User: Which surface of the target does this minibinder cover? The target is a hemerythrin domain-containing protein from a Planctomycetota bacterium.

Target: MDAIQLLKRDHDQFRALLEKLEETSDRAIKARSALFHSLKAELVAHETIEEEILYPTMAEHRSAEDIVAHSYEEHHVIDVLLDELETLSFEDEAWSAKAHVLKENLEHHLEDEEEDLFPKALRLLSAEERADLGDEMEERQDEVLEAAVAHPHARVDKPR

Starting binder: GELEQMYWHEFIMLAFDLRILQAHVDDTEKTDAKGYAYFKSEYDATLARYKEVERLLAAVRAAQ

The predicted pose of the binder on its target:
């Protein structure tokens, strides 16, 4: 699969999960928790394949250095919000407010990638390069997702 | 290959879907009969697909 097509599929999934989470009654605590852990797992896997595979490849191009650096910082903000939401009780009245802040920051990040990062990747990388990266990213993504099924409460780890 | 990767991905995503649907079933079971019926029906269909994909993935792996 093309690497950018893969990441756009993930963005559609995040939007769907955010909508489901927002529509979930604040009394439906088990559904809130399950939706959050699915979103967290999918976000972590998405960030992992970007940070391990796509971003290093793009950063070899000087014209992409600033976009990549900005993208890393946006991931850090999202990771902090994910860890704080995991730490709060799902019944806590502050949980909904923090989830809304996560939604706003995540939606902004998705838009930044779709409007800036992805068009740059399409210009800098050939179709063959994107297909090869996409194959590697698919396998790595499913490794991370499979591990997350087993360990849903883990702290969000970042490669250094 | 490509077929194994497709079934592996679907299998993982169905596992997340089942957890969400089970949680909805649990949250609605005592207080929302209409919601329970809907989520239970979705759970049962998803479980059937999950089991089918498990068999397909095993078959593809055995053929390699």
């Amino acid at each position: 699969m093309d690497a950018i097509q893969l990441l756009k599929r993930d963005h559609d999934q995040f939007r769907a999960l955010l909508e489901k989470l927002e529509e979930t009654s604040d009394r439906a605590i088990k559904a809130r928790s399950a939706l959050f852990h699915s979103l967290k797992a999918e976000l972590v896997a998405h960030e992992t394949i970007e940070e391990e595979i796509l971003y290093p490849t793009m950063a070899e191009h000087r014209s992409a250095e600033d976009i990549v650096a900005h993208s890393y910082e946006e991931h850090h903000v999202i990771d902090v919000l994910l860890d704080e939401l995991e730490t709060l009780s799902f019944e806590d009245e502050a949980w909904s407010a923090k989830a809304h802040v996560l939604k706003e920051n995540l939606e902004h990040h998705l838009e930044d990638e779709e409007e800036d990062l992805f068009p740059k990747a399409l210009r800098l990388l050939s179709a063959e390069e994107r297909a090869d990266l996409g194959d590697e990213m698919e396998e790595r993504q499913d490794e991370v997702l499979e591990a997350a099924v087993a360990h849903p409460h883990a702290r969000v780890d970042k490669p250094r | 290959g490509e077929l194994e990767q497709m079934y592996w991905h679907e299998f993982i995503m169905l596992a997340f879907d089942l957890r969400i649907l089970q949680a909805h079933v649990d949250d609605t079971e005592k207080t929302d009969a209409k919601g329970y019926a809907y989520f239970k029906s979705e759970y049962d269909a998803t479980l059937a697909r999950y089991k089918e994909v498990e068999r397909l993935l095993a078959a593809v792996r055995a053929a390699q």

Expert: The binder's first helix lies across a mostly helical face. At one end is the target's acidic stretch, including E138, D142 and E146. The middle offers small or nonpolar side chains, such as L35, A41, L145 and V149, and the far end exposes backbone around K30 and A31. All structures and outcomes here are computed predictions, with no assay behind them.

User: What does W8R/H24F do to the binder?

Expert: It ranks better than the start and becomes the working design. The binder's W8 lies against the target's acidic stretch, hydrogen bonding to E146. Arginine instead forms salt bridges with E139 and E146 while still touching D142. Farther along, the binder's F24 keeps histidine's contact with target A31 and adds L35. Both suit their surroundings, so either could be responsible.

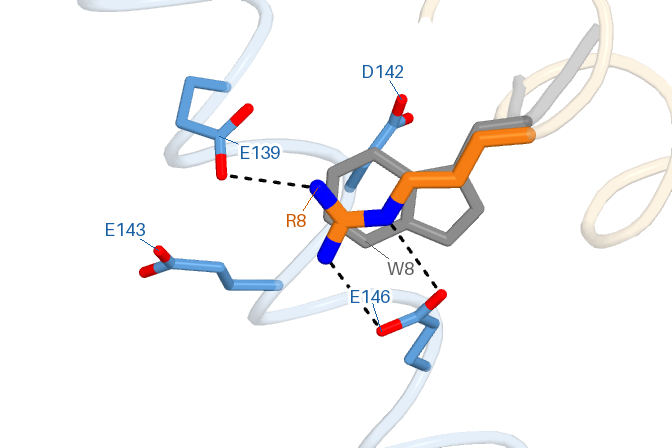
W8R beside target E139, D142, E143 and E146, with the old side chain gray, the new one orange and target residues blue. Throughout, dashed lines are the polar contacts of just the one model drawn; a bond that most other predictions lack is treated as absent in the text.

User: How about D26G/D27E?

Expert: The predicted effect is negative. The binder's D27 hydrogen bonds to the backbone of target K30 and A31, and glutamate keeps those bonds while adding I29. Glycine gives up only a faint touch on target K30, and the binder's F16 slips off target L145. These small changes do not clearly explain the decline.

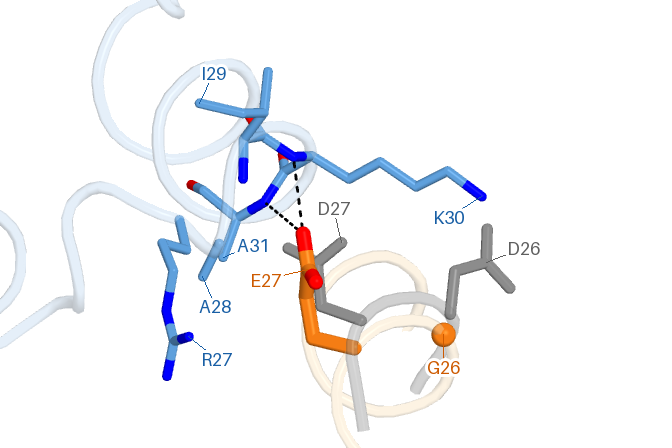
D26G/D27E near target A28, I29, K30 and A31.

User: And F16W/D27Y?

Expert: This mutant ranks far worse, with no reliable placement on the target. The binder's F16 normally nestles among target S38, A41, L145 and V149, where tryptophan may be too large. Tyrosine also removes the carboxylate that holds the target backbone.

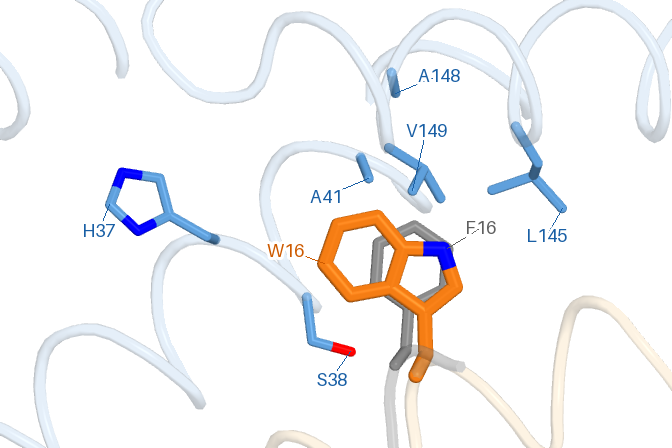
F16W among target S38, A41, L145 and V149.

User: What happens with I12W/F16G?

Expert: It is expected to hurt badly, and the complex cannot be modelled with confidence. The binder's I12 ordinarily rests against target D142, L145 and E146. Tryptophan could crowd that spot, while glycine strips away the neighbouring aromatic ring.

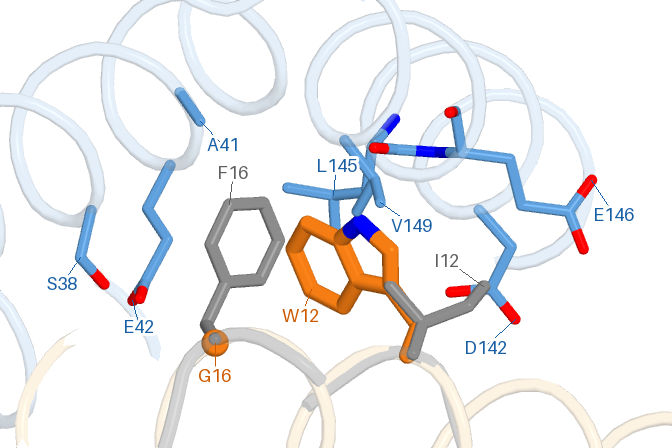
I12W/F16G overlaid on the earlier pose, near target A41, D142, L145 and V149.

User: What about Q5R/F16H/D27Y?

Expert: The predicted effect is strongly negative, leaving no dependable pose. Arginine replaces a glutamine that hydrogen bonds to target D142, a reasonable match in charge. The likelier problems are a more polar ring at the binder's position 16 and the loss of its D27 carboxylate.

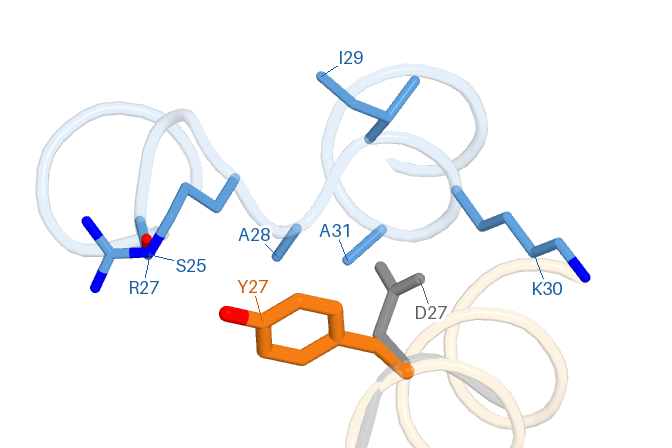
D27Y overlaid on the earlier pose, beside target A28, I29, K30 and A31.

User: How does Q5H/R8H compare?

Expert: It ranks far worse than the working design. The binder's H5 only brushes target E138 and D142, losing glutamine's hydrogen bond. H8 hydrogen bonds to target E146, but arginine's salt bridges are gone. Histidine is shorter and mostly neutral, so it probably complements this acidic surface poorly.

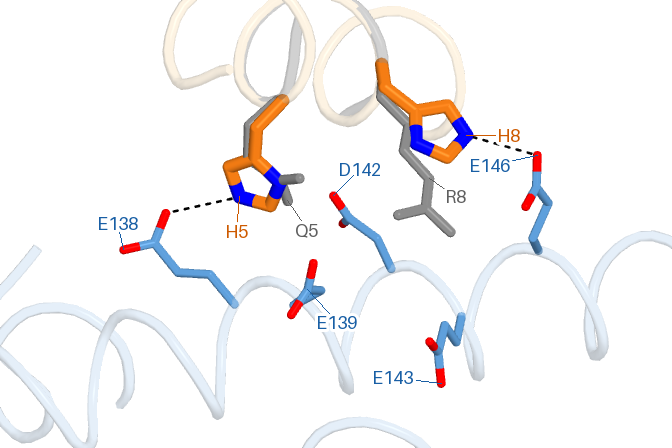
Q5H/R8H facing target E138, E139, D142 and E146.

User: Where does I12R/A23P/F24M land?

Expert: It is predicted to bind much more weakly, and its position is uncertain. Arginine puts a charge where isoleucine covers target L145, and methionine replaces the ring against target A31 and L35. Proline, beside target K30, may also distort the binder's helix.

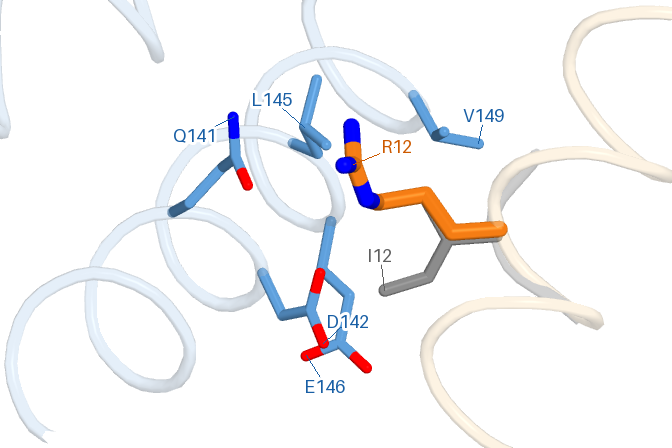
I12R overlaid on the earlier pose, near target D142, L145 and E146.

User: What comes of Q5K/A15G?

Expert: The predicted effect is positive, and both substitutions carry forward. The contacts explain this only partly: lysine trades the hydrogen bond to target D142 for a glancing touch, and glycine just grazes target V149. The binder's F16 does gain target A148, and its D27 gains the I29 backbone, although its E2 nears the like-charged D135. Lysine's charge or a subtly closer fit may help.

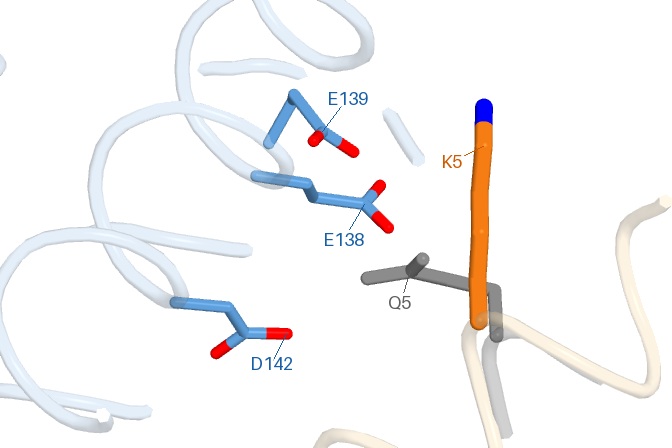
Q5K near target E138, E139 and D142.

User: What is predicted for R8E/Q22E/F24Y?

Expert: Binding is predicted to be weaker. The binder's E8 swaps salt bridges for a negative charge near target D142, the most plausible cause. Tyrosine keeps target A31 and L35 and hydrogen bonds to the target's T24, while the binder's position 22 stays out of contact.

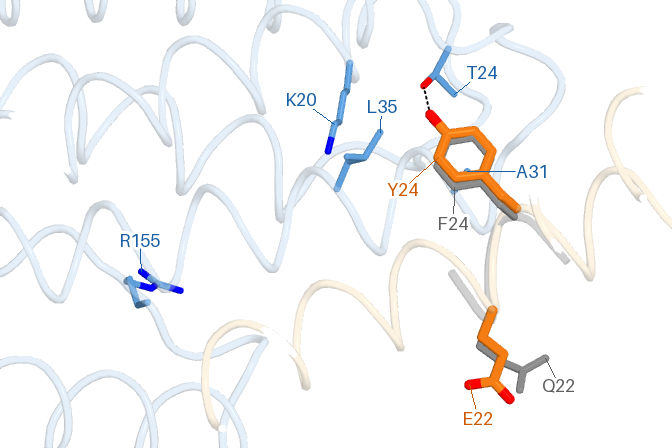
Q22E/F24Y with target T24, A31 and L35.

User: And I12H/F16T?

Expert: This pair is expected to hurt a great deal, and no trustworthy pose emerges. Both substitutions put polar groups where the binder covers target L145, and threonine is probably too short to span the patch from A41 to V149.

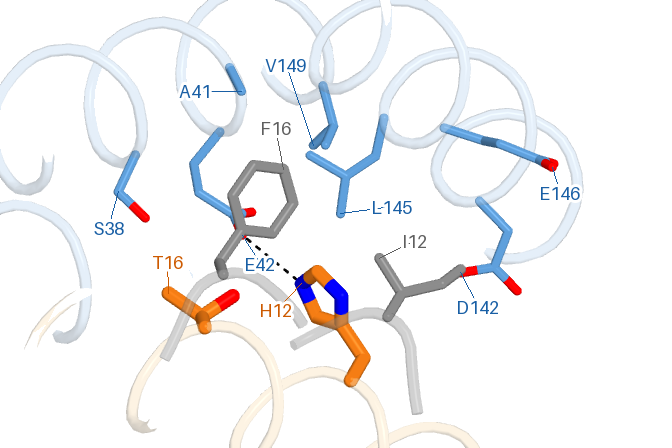
I12H/F16T overlaid on the earlier pose, with target A41, D142, L145 and V149.

User: How does K5V/F16D fare?

Expert: It ranks far worse, and the binder adopts a different pose. Its D16 leaves phenylalanine's nonpolar patch and forms a salt bridge with target R27, while valine lacks even lysine's light contact with target D142. Burying a carboxylate at the original site is probably too costly.

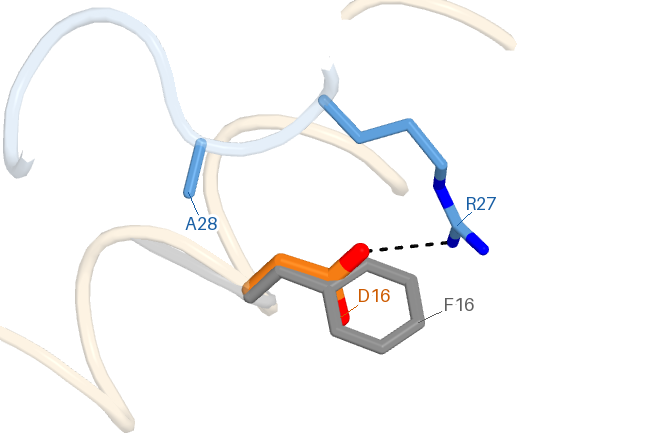
F16D near target R27 and A28, with the old binder laid onto the new pose.

User: What does R8K/F16M give?

Expert: The predicted effect is negative. Lysine keeps the salt bridge to target E146 but loses E139. Methionine touches target E42 and V149, giving up S38, A41, L145 and A148. Keeping the charge and nonpolar character apparently does not make up for the changed shapes.

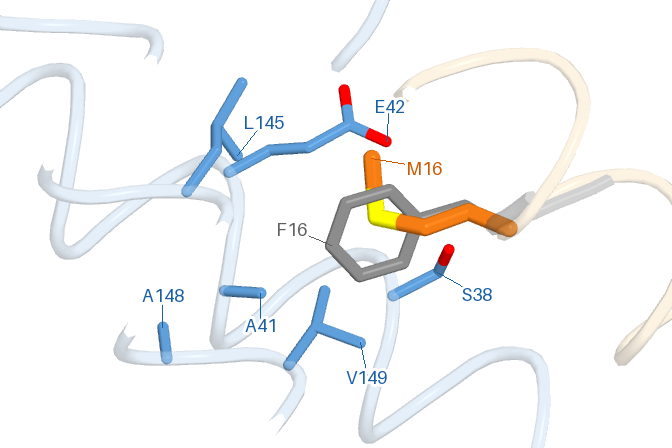
F16M among target S38, A41, E42, L145 and V149.

User: How about Q22F/D27H?

Expert: It is expected to hurt. The binder's position 22 makes no lasting contact either way. Its H27 still touches target A28 but loses the backbone hydrogen bonds to I29, K30 and A31. A new salt bridge from binder D26 to target K30 seems not to compensate.

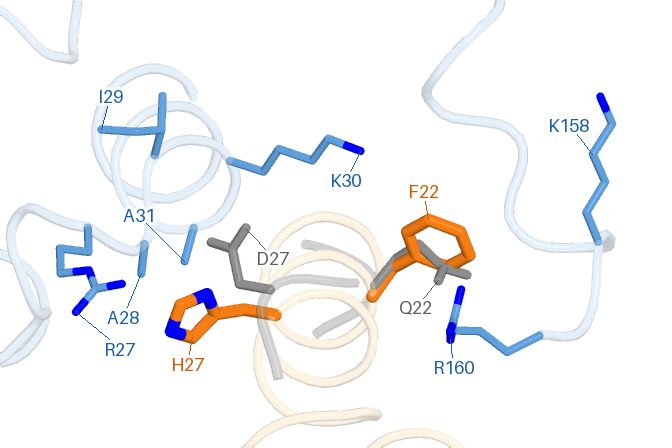
Q22F/D27H with target A28, I29, K30 and A31.

User: What happens with M13H/D27I?

Expert: The mutant is predicted to bind far more weakly. Histidine hydrogen bonds to target E42, which methionine only skims. Isoleucine rests against target A28 and A31, but its side chain cannot accept hydrogen bonds. Losing aspartate's grip on the target backbone probably contributes.

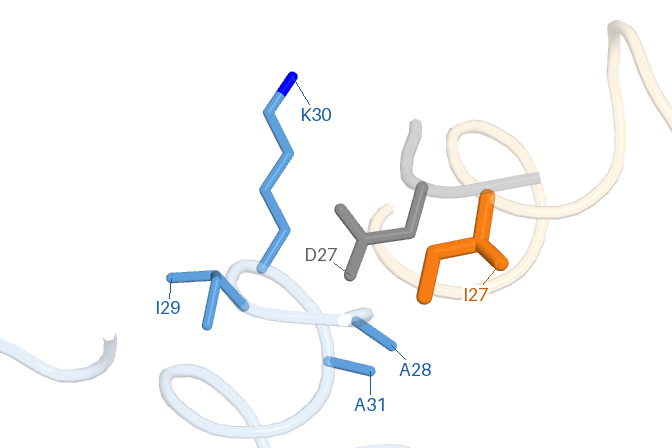
D27I beside target A28, I29, K30 and A31.

User: What about H9R/R19P?

Expert: It ranks far worse. Arginine exchanges histidine's hydrogen bonds to target R9 and D142 for salt bridges with E138 and D142, which looks favorable. Proline, however, loses the binder R19's hydrogen bonds to the backbone of target A148 and V149, and it may kink the helix.

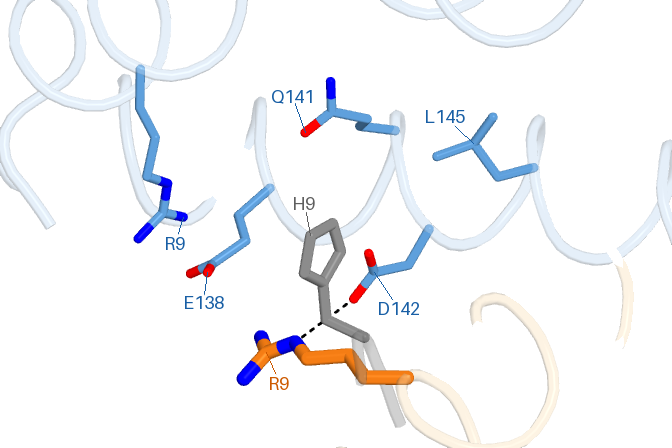
H9R among target R9, E138 and D142.

User: How does I12Y/D27Y/Y36E compare?

Expert: The predicted effect is very negative, with no credible arrangement of the complex. Bulky tyrosines replace the compact side chain over target L145 and the carboxylate holding the target backbone, and either could be damaging. The binder's Y36, on its second helix, has no regular target contact to lose.

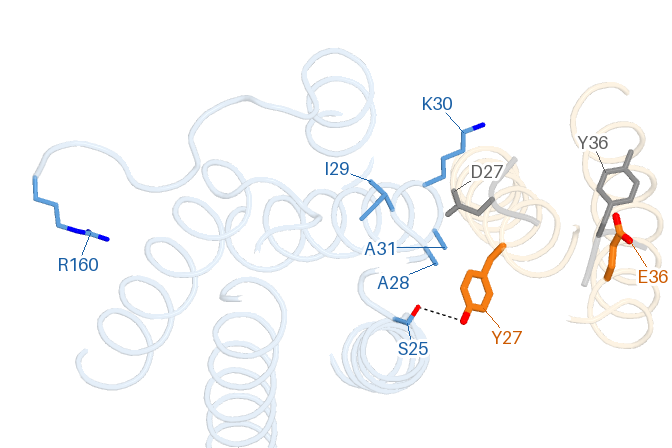
D27Y/Y36E with target A28, I29, K30 and A31.

User: And H9E/I20M/Y50F?

Expert: It is expected to hurt considerably. Glutamate loses histidine's hydrogen bonds and sits near target E138 and D142, where repulsion is likely. Methionine keeps isoleucine's contacts with target A34 and L35 but drops S38. The binder's F50 newly reaches target V149, evidently too little to offset the rest.

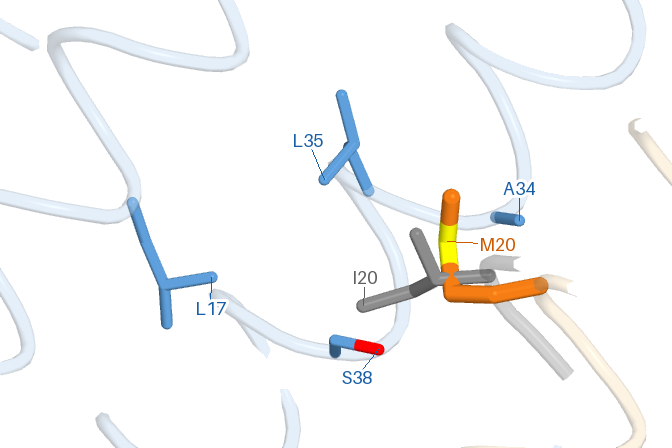
I20M beside target A34, L35 and S38.

User: What does R19Y/A23G/V25I do?

Expert: It is predicted to bind more tightly and becomes the working design. Tyrosine gives up arginine's backbone bonds to target A148 and V149, but lies against A34, H37, P152 and H153, hydrogen bonding to H153. Glycine lightly skims target K30, A31 and A34, and the binder's position 25 remains off the interface. The ring's broad contact is the likeliest source of the gain, though it is not tested alone.

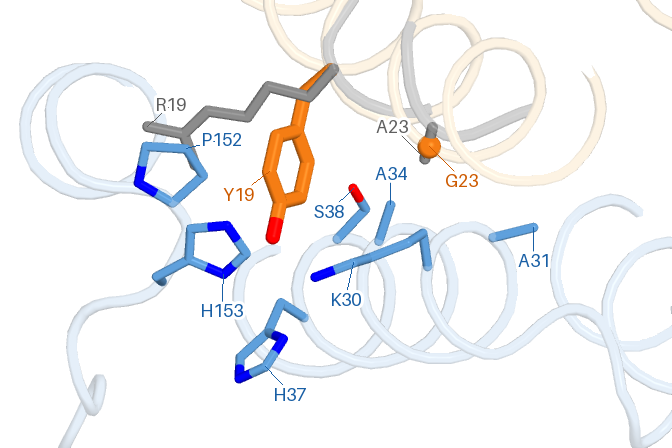
R19Y/A23G near target A34, H37, P152 and H153.

User: What comes of G15R/I20H?

Expert: It ranks far worse, and the binder cannot be placed reliably. Arginine adds bulk where glycine passes close to target V149. Histidine puts a polar ring where isoleucine meets target L35 and S38. Either might prevent the helix from seating.

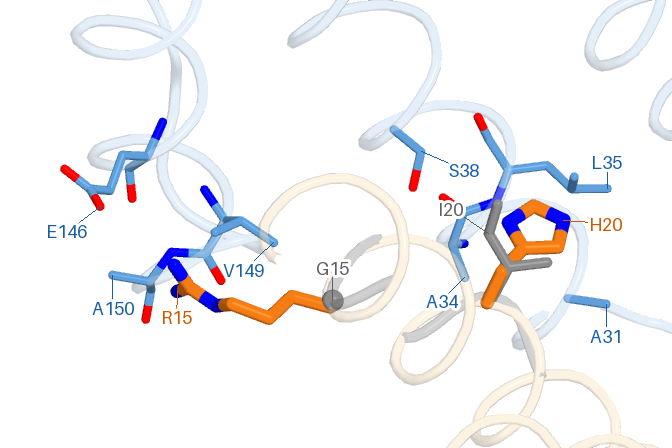
G15R/I20H overlaid on the earlier pose, near target L35, S38, E146 and V149.

User: Which design is best overall?

Expert: The one carrying Q5K/W8R/A15G/R19Y/A23G/H24F/V25I. It ranks far better than the start, and its predicted interface is confident.

Final binder: GELEKMYRHEFIMLGFDLYILQGFIDDTEKTDAKGYAYFKSEYDATLARYKEVERLLAAVRAAQ

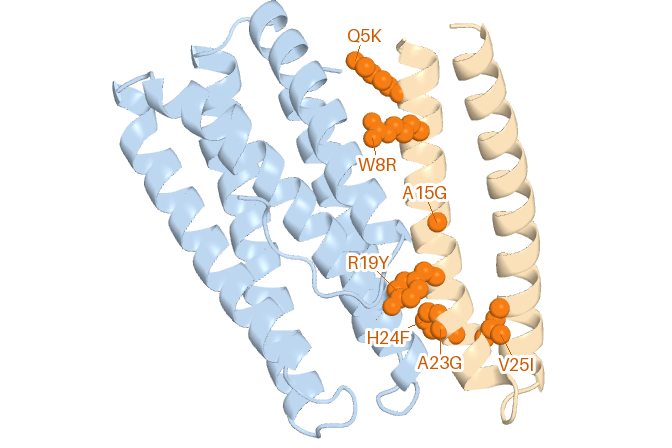
The whole final complex, with the target pale blue, the binder pale orange and the side chains that differ from the start as orange spheres.

User: So what does this target want from a binder?

Expert: The predictions favor a helix that matches each region it crosses, although every mutant combines substitutions, so individual preferences are inferred. At the acidic end, they favor arginine at binder position 8, pairing with target E139 and E146, and histidine at 9, bonding to target R9 and D142.

In the middle, they favor nonpolar side chains of the right size: the binder's I12 over target L145, F16 between A41 and V149, and I20 against L35. The binder's Y19 extends the interface to target P152 and H153, and its F24 covers A31 and L35. At the far end, aspartate at binder position 27 holds the backbone of target I29 to A31.

The predictions disfavor negative charge at binder positions 8 and 9, bulkier or polar replacements at 12 and 16, loss of the carboxylate at 27, and proline within the binding helix.